The target is very short patch repair endonuclease.

Target sequence: MADTLTPDKRSWNMSRIRSTNTKPEMIVRKLLHSLGCRFRLHKKDLPGKPDIVLKKYKIVIFVHGCFWHQHKRCKRSNIPKSNMSYWKPKLNRNTKRDNQHKADLKRADWRTIVIWECETKTIEKLEKKLIKSLS

Starting nanobody sequence: QVQLQESGGGLVQPGGSLRLSCAASGFTSDYGIMSWVRQAPGEGREWVSSIVLSSGSKYYADSVKGRFTIARDNVKNTLYLLMDSLKSDDTAVYYCARIQVPGNDLSWGQGTQVTVSS

Backbone model:
Amino acid sequence: MADTLTPDKRSWNMSRIRSTNTKPEMIVRKLLHSLGCRFRLHKKDLPGKPDIVLKKYKIVIFVHGCFWHQHKRCKRSNIPKSNMSYWKPKLNRNTKRDNQHKADLKRADWRTIVIWECETKTIEKLEKKLIKSLS
Amino acid sequence: QVQLQESGGGLVQPGGSLRLSCAASGFTSDYGIMSWVRQAPGEGREWVSSIVLSSGSKYYADSVKGRFTIARDNVKNTLYLLMDSLKSDDTAVYYCARIQVPGNDLSWGQGTQVTVSS
């Protein structure tokens, strides 16, 4: 069965891409707050404008949509075949930009943690991932 | 400022058991996270286990799940790691860590050596 993206469905996908304060991002923030962590949001002067900054730990957190940032081996990142020429250049540019930002952050001695939207579906697994990263 | 002191390490044969202790002194609260982290010679740090102080939720690395147990004595302000079925791969310096809240301060102890050898 071929994936089909009509003009309406493609318009839908574009309108659902948000840059800040997404539902997965809010889940991560609430969990950090419940753990007692203090953090800054959306630090514009850091490469990639990380969603969450834990300054004392020198940790930045990116909360990535699986499709827009191309989560490897994730069903949410599949590109519909009928719209490959539209999406592939855009998504490849995002991947290259993400990698450059991670490299820039590493050179500035920041640890980068990526939380994928699909990882926010199971709170216990998300909490474990955060705790492991903070320890 | 929280001070952490690990103890209970030593030499043990494969299959043996040890109990590590981490005594905390100074300011403490019912919030935060306490963790065990280990470092084998020439390796980076490896997270082992954590307990969330407010909820009591416990988490384990896959490499130790089912063999290690984290526990806390709230009265004595002491964290334990009960290690059973020890393997040579468990040989490391074990550190206790506390994420203090508010303020997000991370405190470390000096570590205690665990050696599993026949």

Every structure and every effect on binding described here is computed, not measured.

Trial 1. What does S35L, in the binder's CDR1 loop, do to the starting design?

Prediction: The modelled interaction gets far weaker, and the starting design remains the running best. Binder Ser35 hydrogen bonds to target Ser135, whereas the leucine variant cannot be placed reliably on the target. Leucine has no hydroxyl and is larger, so a lost bond, crowding or both may be responsible.

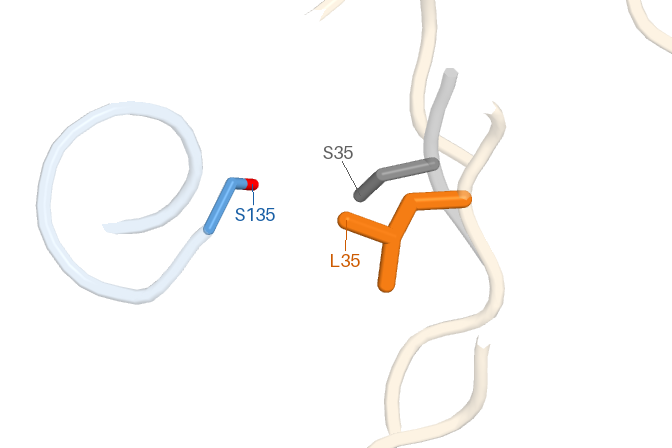
S35L beside target Ser135, with the old side chain in gray, the new one in orange and the target in blue. Dashes in these pictures mark polar contacts in a single prediction; some don't hold up in repeat predictions, and the text doesn't count them.

Trial 2. How does G103L, in CDR3, fare?

Prediction: The edit is predicted to be tolerated, without gain, and is not kept. The backbone of binder Gly103 hydrogen bonds to target Lys56, while leucine only brushes that residue. The bond appears to matter little here.

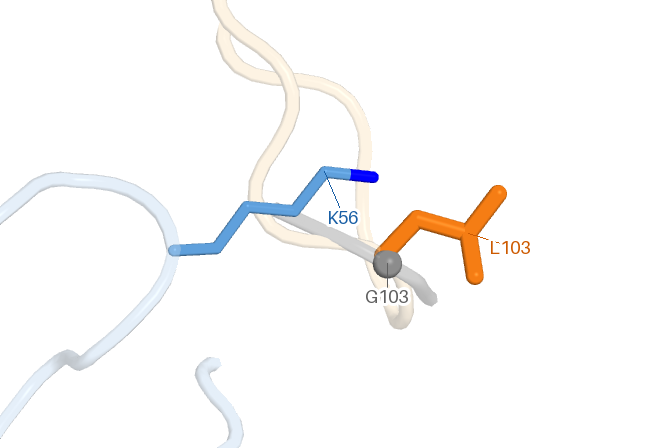
G103L near target Lys56, with the old binder overlaid on the new pose.

Trial 3. What follows from I33F in CDR1?

Prediction: Predicted affinity increases, and this design becomes the running best. Binder Ile33 rests against target Leu35 and Ile131; phenylalanine keeps both and also reaches Leu134. The larger ring probably fills this hydrophobic patch between helices more completely. The gain comes although binder Asp62 loses its salt bridge to target Lys128 and binder Ile99 leaves Leu134. Binder Val52 also picks up target Glu127.

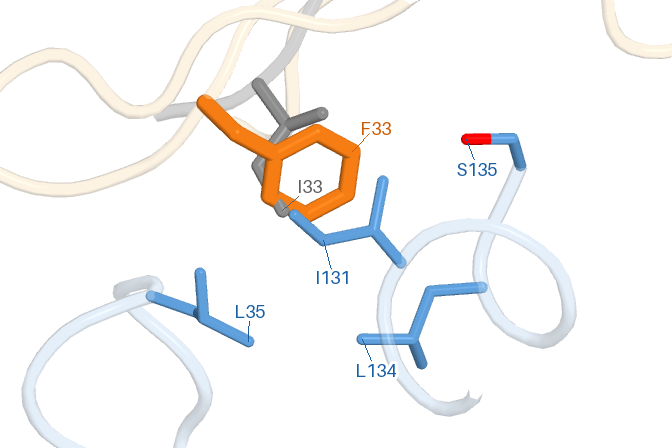
I33F among target Leu35, Ile131, Leu134 and Ser135.

Trial 4. What if F33M in CDR1 is combined with P102Y in CDR3?

Prediction: The pair scores below the running best and is dropped. Methionine meets the same target residues as phenylalanine, and binder Tyr102 lies against target Arg38, which proline only grazes. The salt bridge from binder Asp62 even returns, so the contacts do not readily explain the loss. A flexible methionine may fill the patch less well than a ring, but neither edit can be blamed alone.

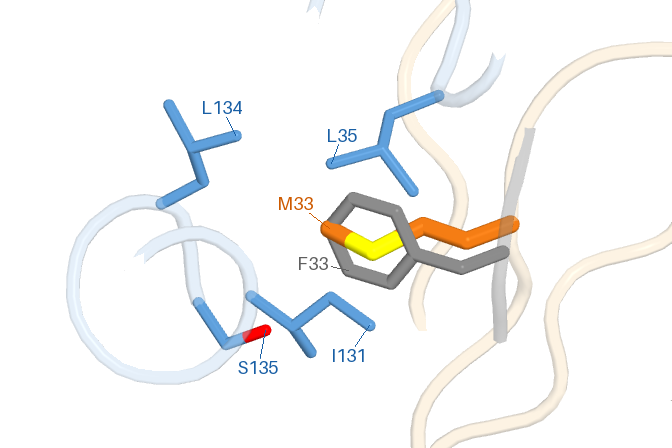
F33M with target Leu35, Ile131, Leu134 and Ser135.

Trial 5. How does the design respond to S50N in CDR2?

Prediction: There is a large predicted loss, so serine stays. Binder Ser50 sits just within reach of target Ile131 and Ser135, and with asparagine no convincing complex forms. There may be too little room this close to the target helix for a larger amide.

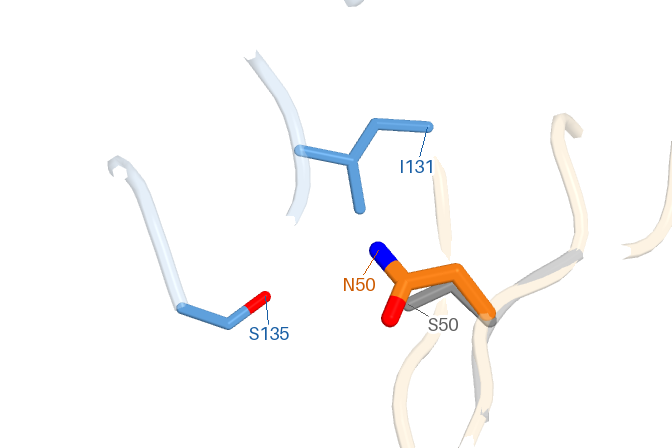
S50N near target Ile131 and Ser135, with the variant overlaid on the earlier design's pose.

Trial 6. What comes of V101L in CDR3?

Prediction: Predicted affinity is about the same, and the running best stands. Binder Val101 lies against target Gly36, while leucine finds no lasting partner. Elsewhere, binder Asp62 regains its salt bridge to target Lys128, with no net benefit.

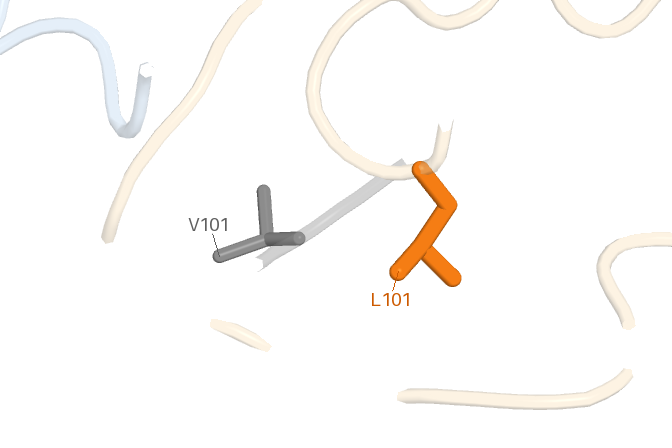
V101L with the old binder overlaid on the new pose and no target residue close enough to draw.

Trial 7. And V101T, at the same position?

Prediction: It scores level with the running best and is set aside. Threonine resembles valine in shape but carries a hydroxyl, and it does not hold the contact with target Gly36. That contact therefore looks dispensable.

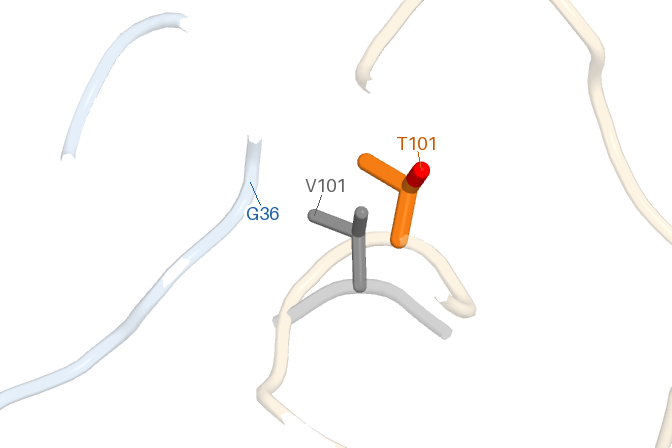
V101T beside target Gly36.

Trial 8. What do Y31N in CDR1 and N104Q in CDR3 do together?

Prediction: The modelled interaction hardly changes, and neither edit is carried forward. Binder residue 31 trades a faint contact with target Ser34 for one with Gly36. Binder Asn104 has a backbone hydrogen bond to target Tyr57, whereas glutamine only skims Lys56 and Tyr57. Binder Ile99 gains target Leu134 as binder Val52 loses target Glu127, so small changes may cancel.

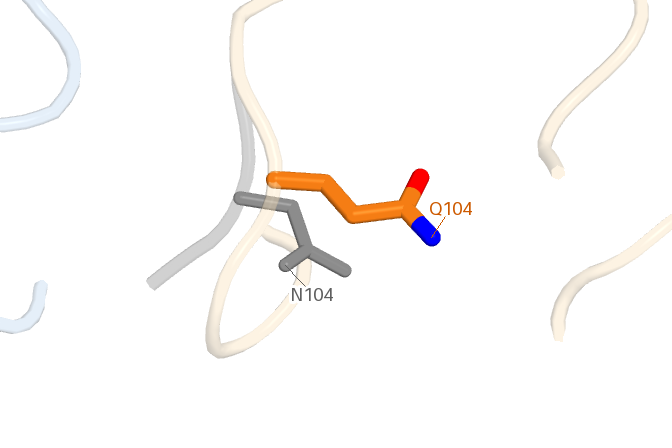
N104Q with the old binder overlaid on the new pose and no target residue near enough to show.

Trial 9. What is the effect of S57H in CDR2?

Prediction: There is no predicted gain or loss, and serine is retained. Both side chains make only glancing contact with target Glu127, which suggests a position at the rim where a ring fits but adds little.

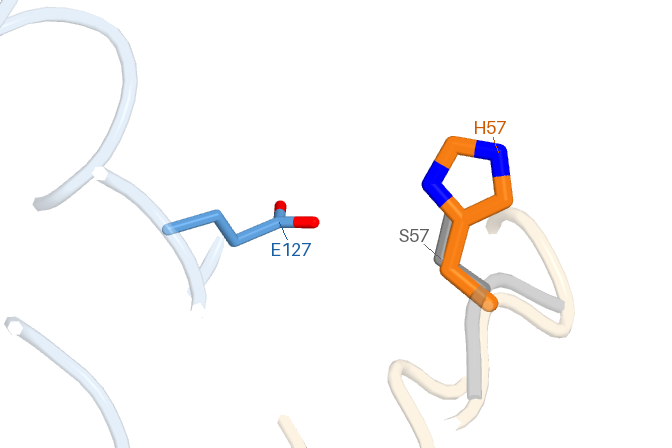
S57H beside target Glu127.

Trial 10. How does V52L in CDR2 fare alongside N104G in CDR3?

Prediction: The pair is predicted to be tolerated but does not displace the running best. Binder Leu52 keeps valine's contacts with target Leu35 and Glu127 and adds Ile131. Binder Gly104 preserves the hydrogen bond to target Tyr57, which uses the binder's backbone and needs no side chain. The edits may each be neutral or may offset one another.

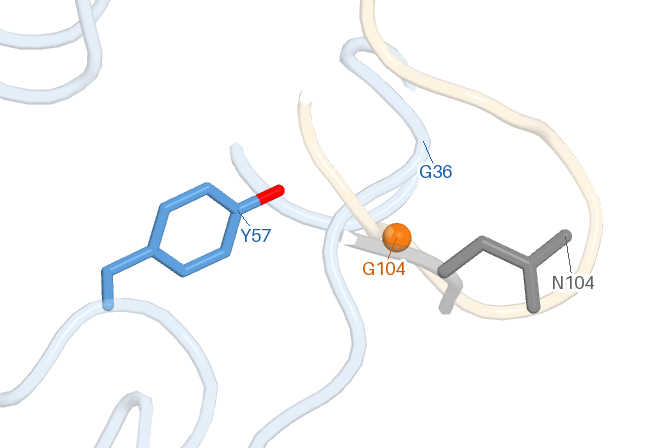
N104G near target Gly36 and Tyr57, with the old binder overlaid on the new pose.

Trial 11. What happens with V52W in CDR2?

Prediction: Predicted affinity decreases sharply, and the edit is discarded. Binder Val52 nestles against target Leu35 and Glu127, but the tryptophan variant has no dependable bound arrangement. Since leucine is accommodated in trial 10, the site probably has space for a little extra bulk, though not for an indole ring.

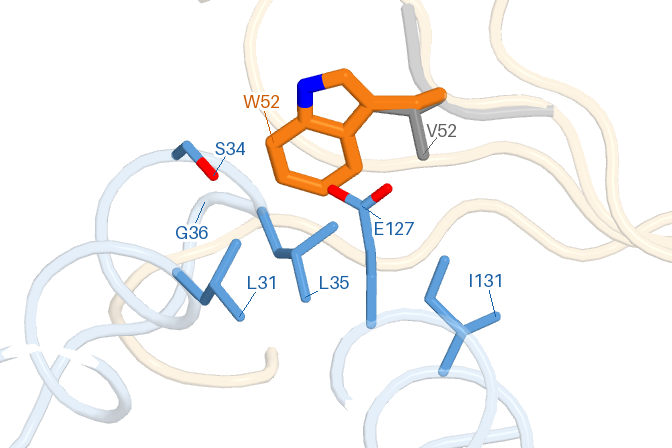
V52W overlaid on the earlier design's pose, with target Leu31, Ser34, Leu35, Gly36, Glu127 and Ile131.

Trial 12. Where does G103Y, in CDR3, leave the design?

Prediction: Modelled binding holds steady, and glycine stays. Tyrosine makes the same backbone hydrogen bond to target Lys56 as glycine does, and its ring seems to contribute nothing further.

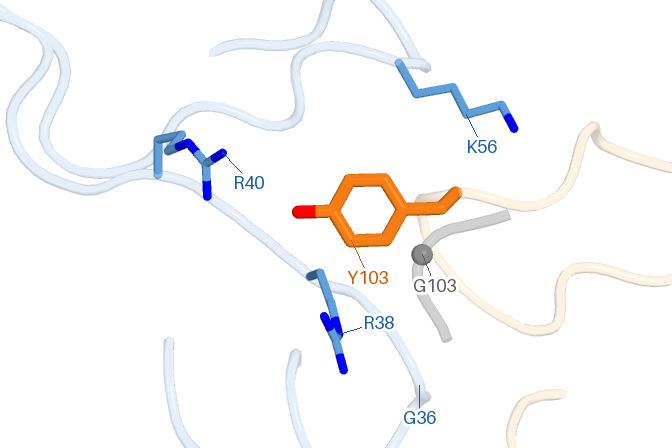
G103Y with target Gly36, Arg38, Arg40 and Lys56.

Trial 13. What does V101Y do in CDR3?

Prediction: The variant scores about the same as the running best and is not adopted. Valine's contact with target Gly36 fades to a light touch with tyrosine. Binder Arg45 also comes near target Arg111, a pairing of like charges, without an evident net cost.

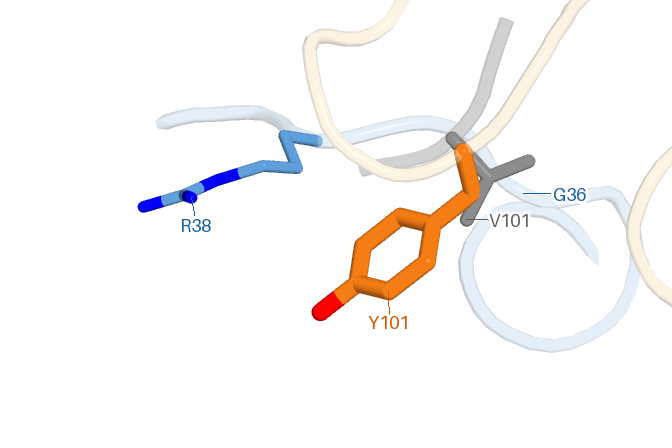
V101Y near target Gly36 and Arg38.

Trial 14. What results from P102A together with N104Q, both in CDR3?

Prediction: The pair is predicted to be advantageous, and both edits enter the running best. Alanine, like proline, only grazes target Arg38. Binder residue 104 gives up its backbone bond to target Tyr57 and, as glutamine, lies against Arg38 and Lys56. Binder Gly103 now forms a backbone-to-backbone hydrogen bond with target Arg38, and binder Ile99 replaces Val101 against target Gly36.

Removing proline's rigid ring may let CDR3 settle differently along the target loop. N104Q brings no predicted gain alongside Y31N in trial 8, but P102A is never tested alone, so the credit belongs to the pair.

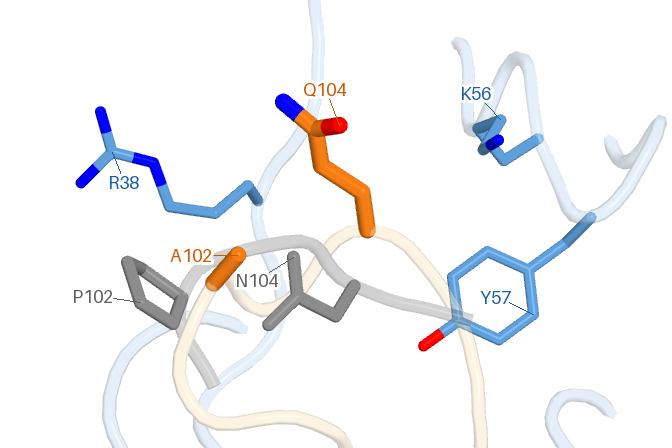
N104Q and P102A with target Arg38, Lys56 and Tyr57.

Trial 15. How does L106T in CDR3 compare?

Prediction: The modelled interaction gets weaker, so leucine is kept. Binder Leu106 leans on target Tyr57, while the shorter, more polar threonine has no consistent contact. Binder Ile99 also leaves target Gly36 and Cys37, and binder Gly103 loses its bond to target Arg38, although binder Val101 gains packing and a backbone bond at Gly36. Leucine against the aromatic ring may help hold the whole loop in place.

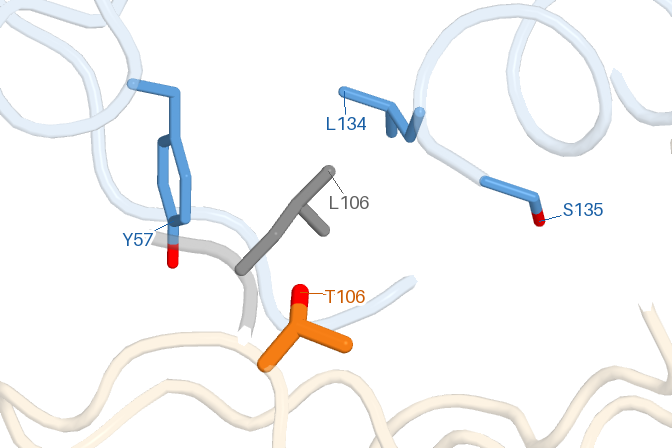
L106T with target Tyr57, Leu134 and Ser135.

Trial 16. What does G103T bring to CDR3?

Prediction: The edit is predicted to be damaging and is not kept. Glycine's backbone bond with target Arg38 gives way to one from threonine's backbone to target Lys56. Binder Ile99 loses target Gly36 and Cys37, and new contacts, including a bond from binder Gln104 to the Arg38 backbone, do not compensate. Leucine and tyrosine are tolerated here in the earlier loop, so the cause may be threonine's branching next to the backbone, or a need for glycine in the rearranged loop.

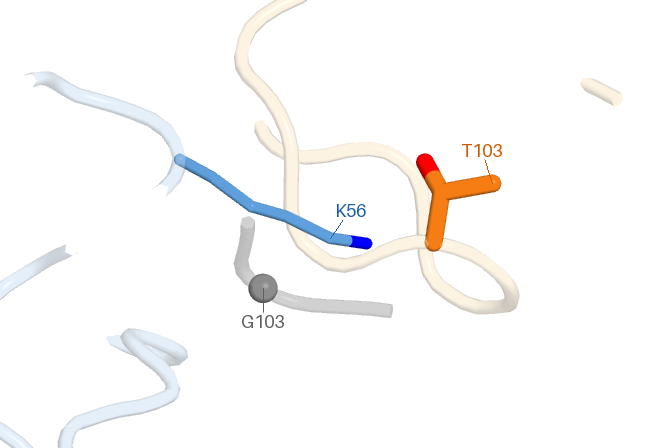
G103T near target Lys56, with the old binder overlaid on the new pose.

The best design overall comes from trial 14 and carries I33F, P102A and N104Q. Its predicted affinity is far above that of the start, and its interface is modelled with moderate confidence.

Final sequence: QVQLQESGGGLVQPGGSLRLSCAASGFTSDYGFMSWVRQAPGEGREWVSSIVLSSGSKYYADSVKGRFTIARDNVKNTLYLLMDSLKSDDTAVYYCARIQVAGQDLSWGQGTQVTVSS

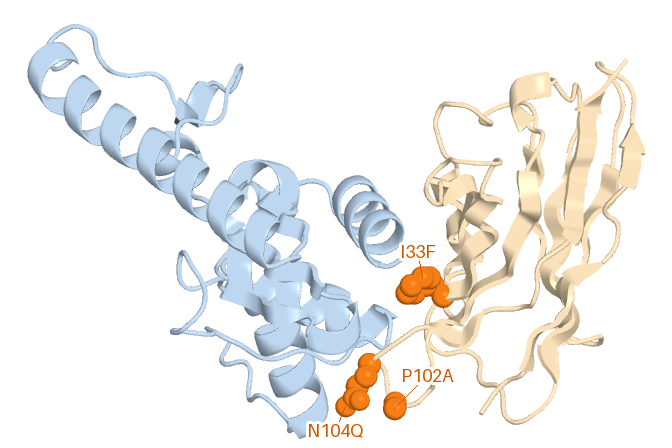
The whole final complex, with the target in pale blue, the binder in pale orange and side chains that differ from the start as orange spheres.

Against the target's helices, the predictions favor hydrophobic and aromatic side chains: phenylalanine at binder position 33 over target Leu35, Ile131 and Leu134, and a modest aliphatic residue at binder position 52. Binder Trp47 and Tyr59 lie along the helix around target Lys128, though no edit tests them. Small serines are favored at binder positions 35 and 50, the first bonding to target Ser135.

In CDR3, the predictions favor Ala102 and Gln104 together, with Gly103 bonding to the backbone of target Arg38, Ile99 against target Gly36 and Cys37, and a hydrophobic Leu106 on target Tyr57. Binder positions 57 and 101 accept the substitutions tried, without benefit. Threonine at 103 or 106 is disfavored in the final loop, and the clearest thing to avoid is excess bulk beside the helices: leucine at binder position 35, asparagine at 50 or tryptophan at 52.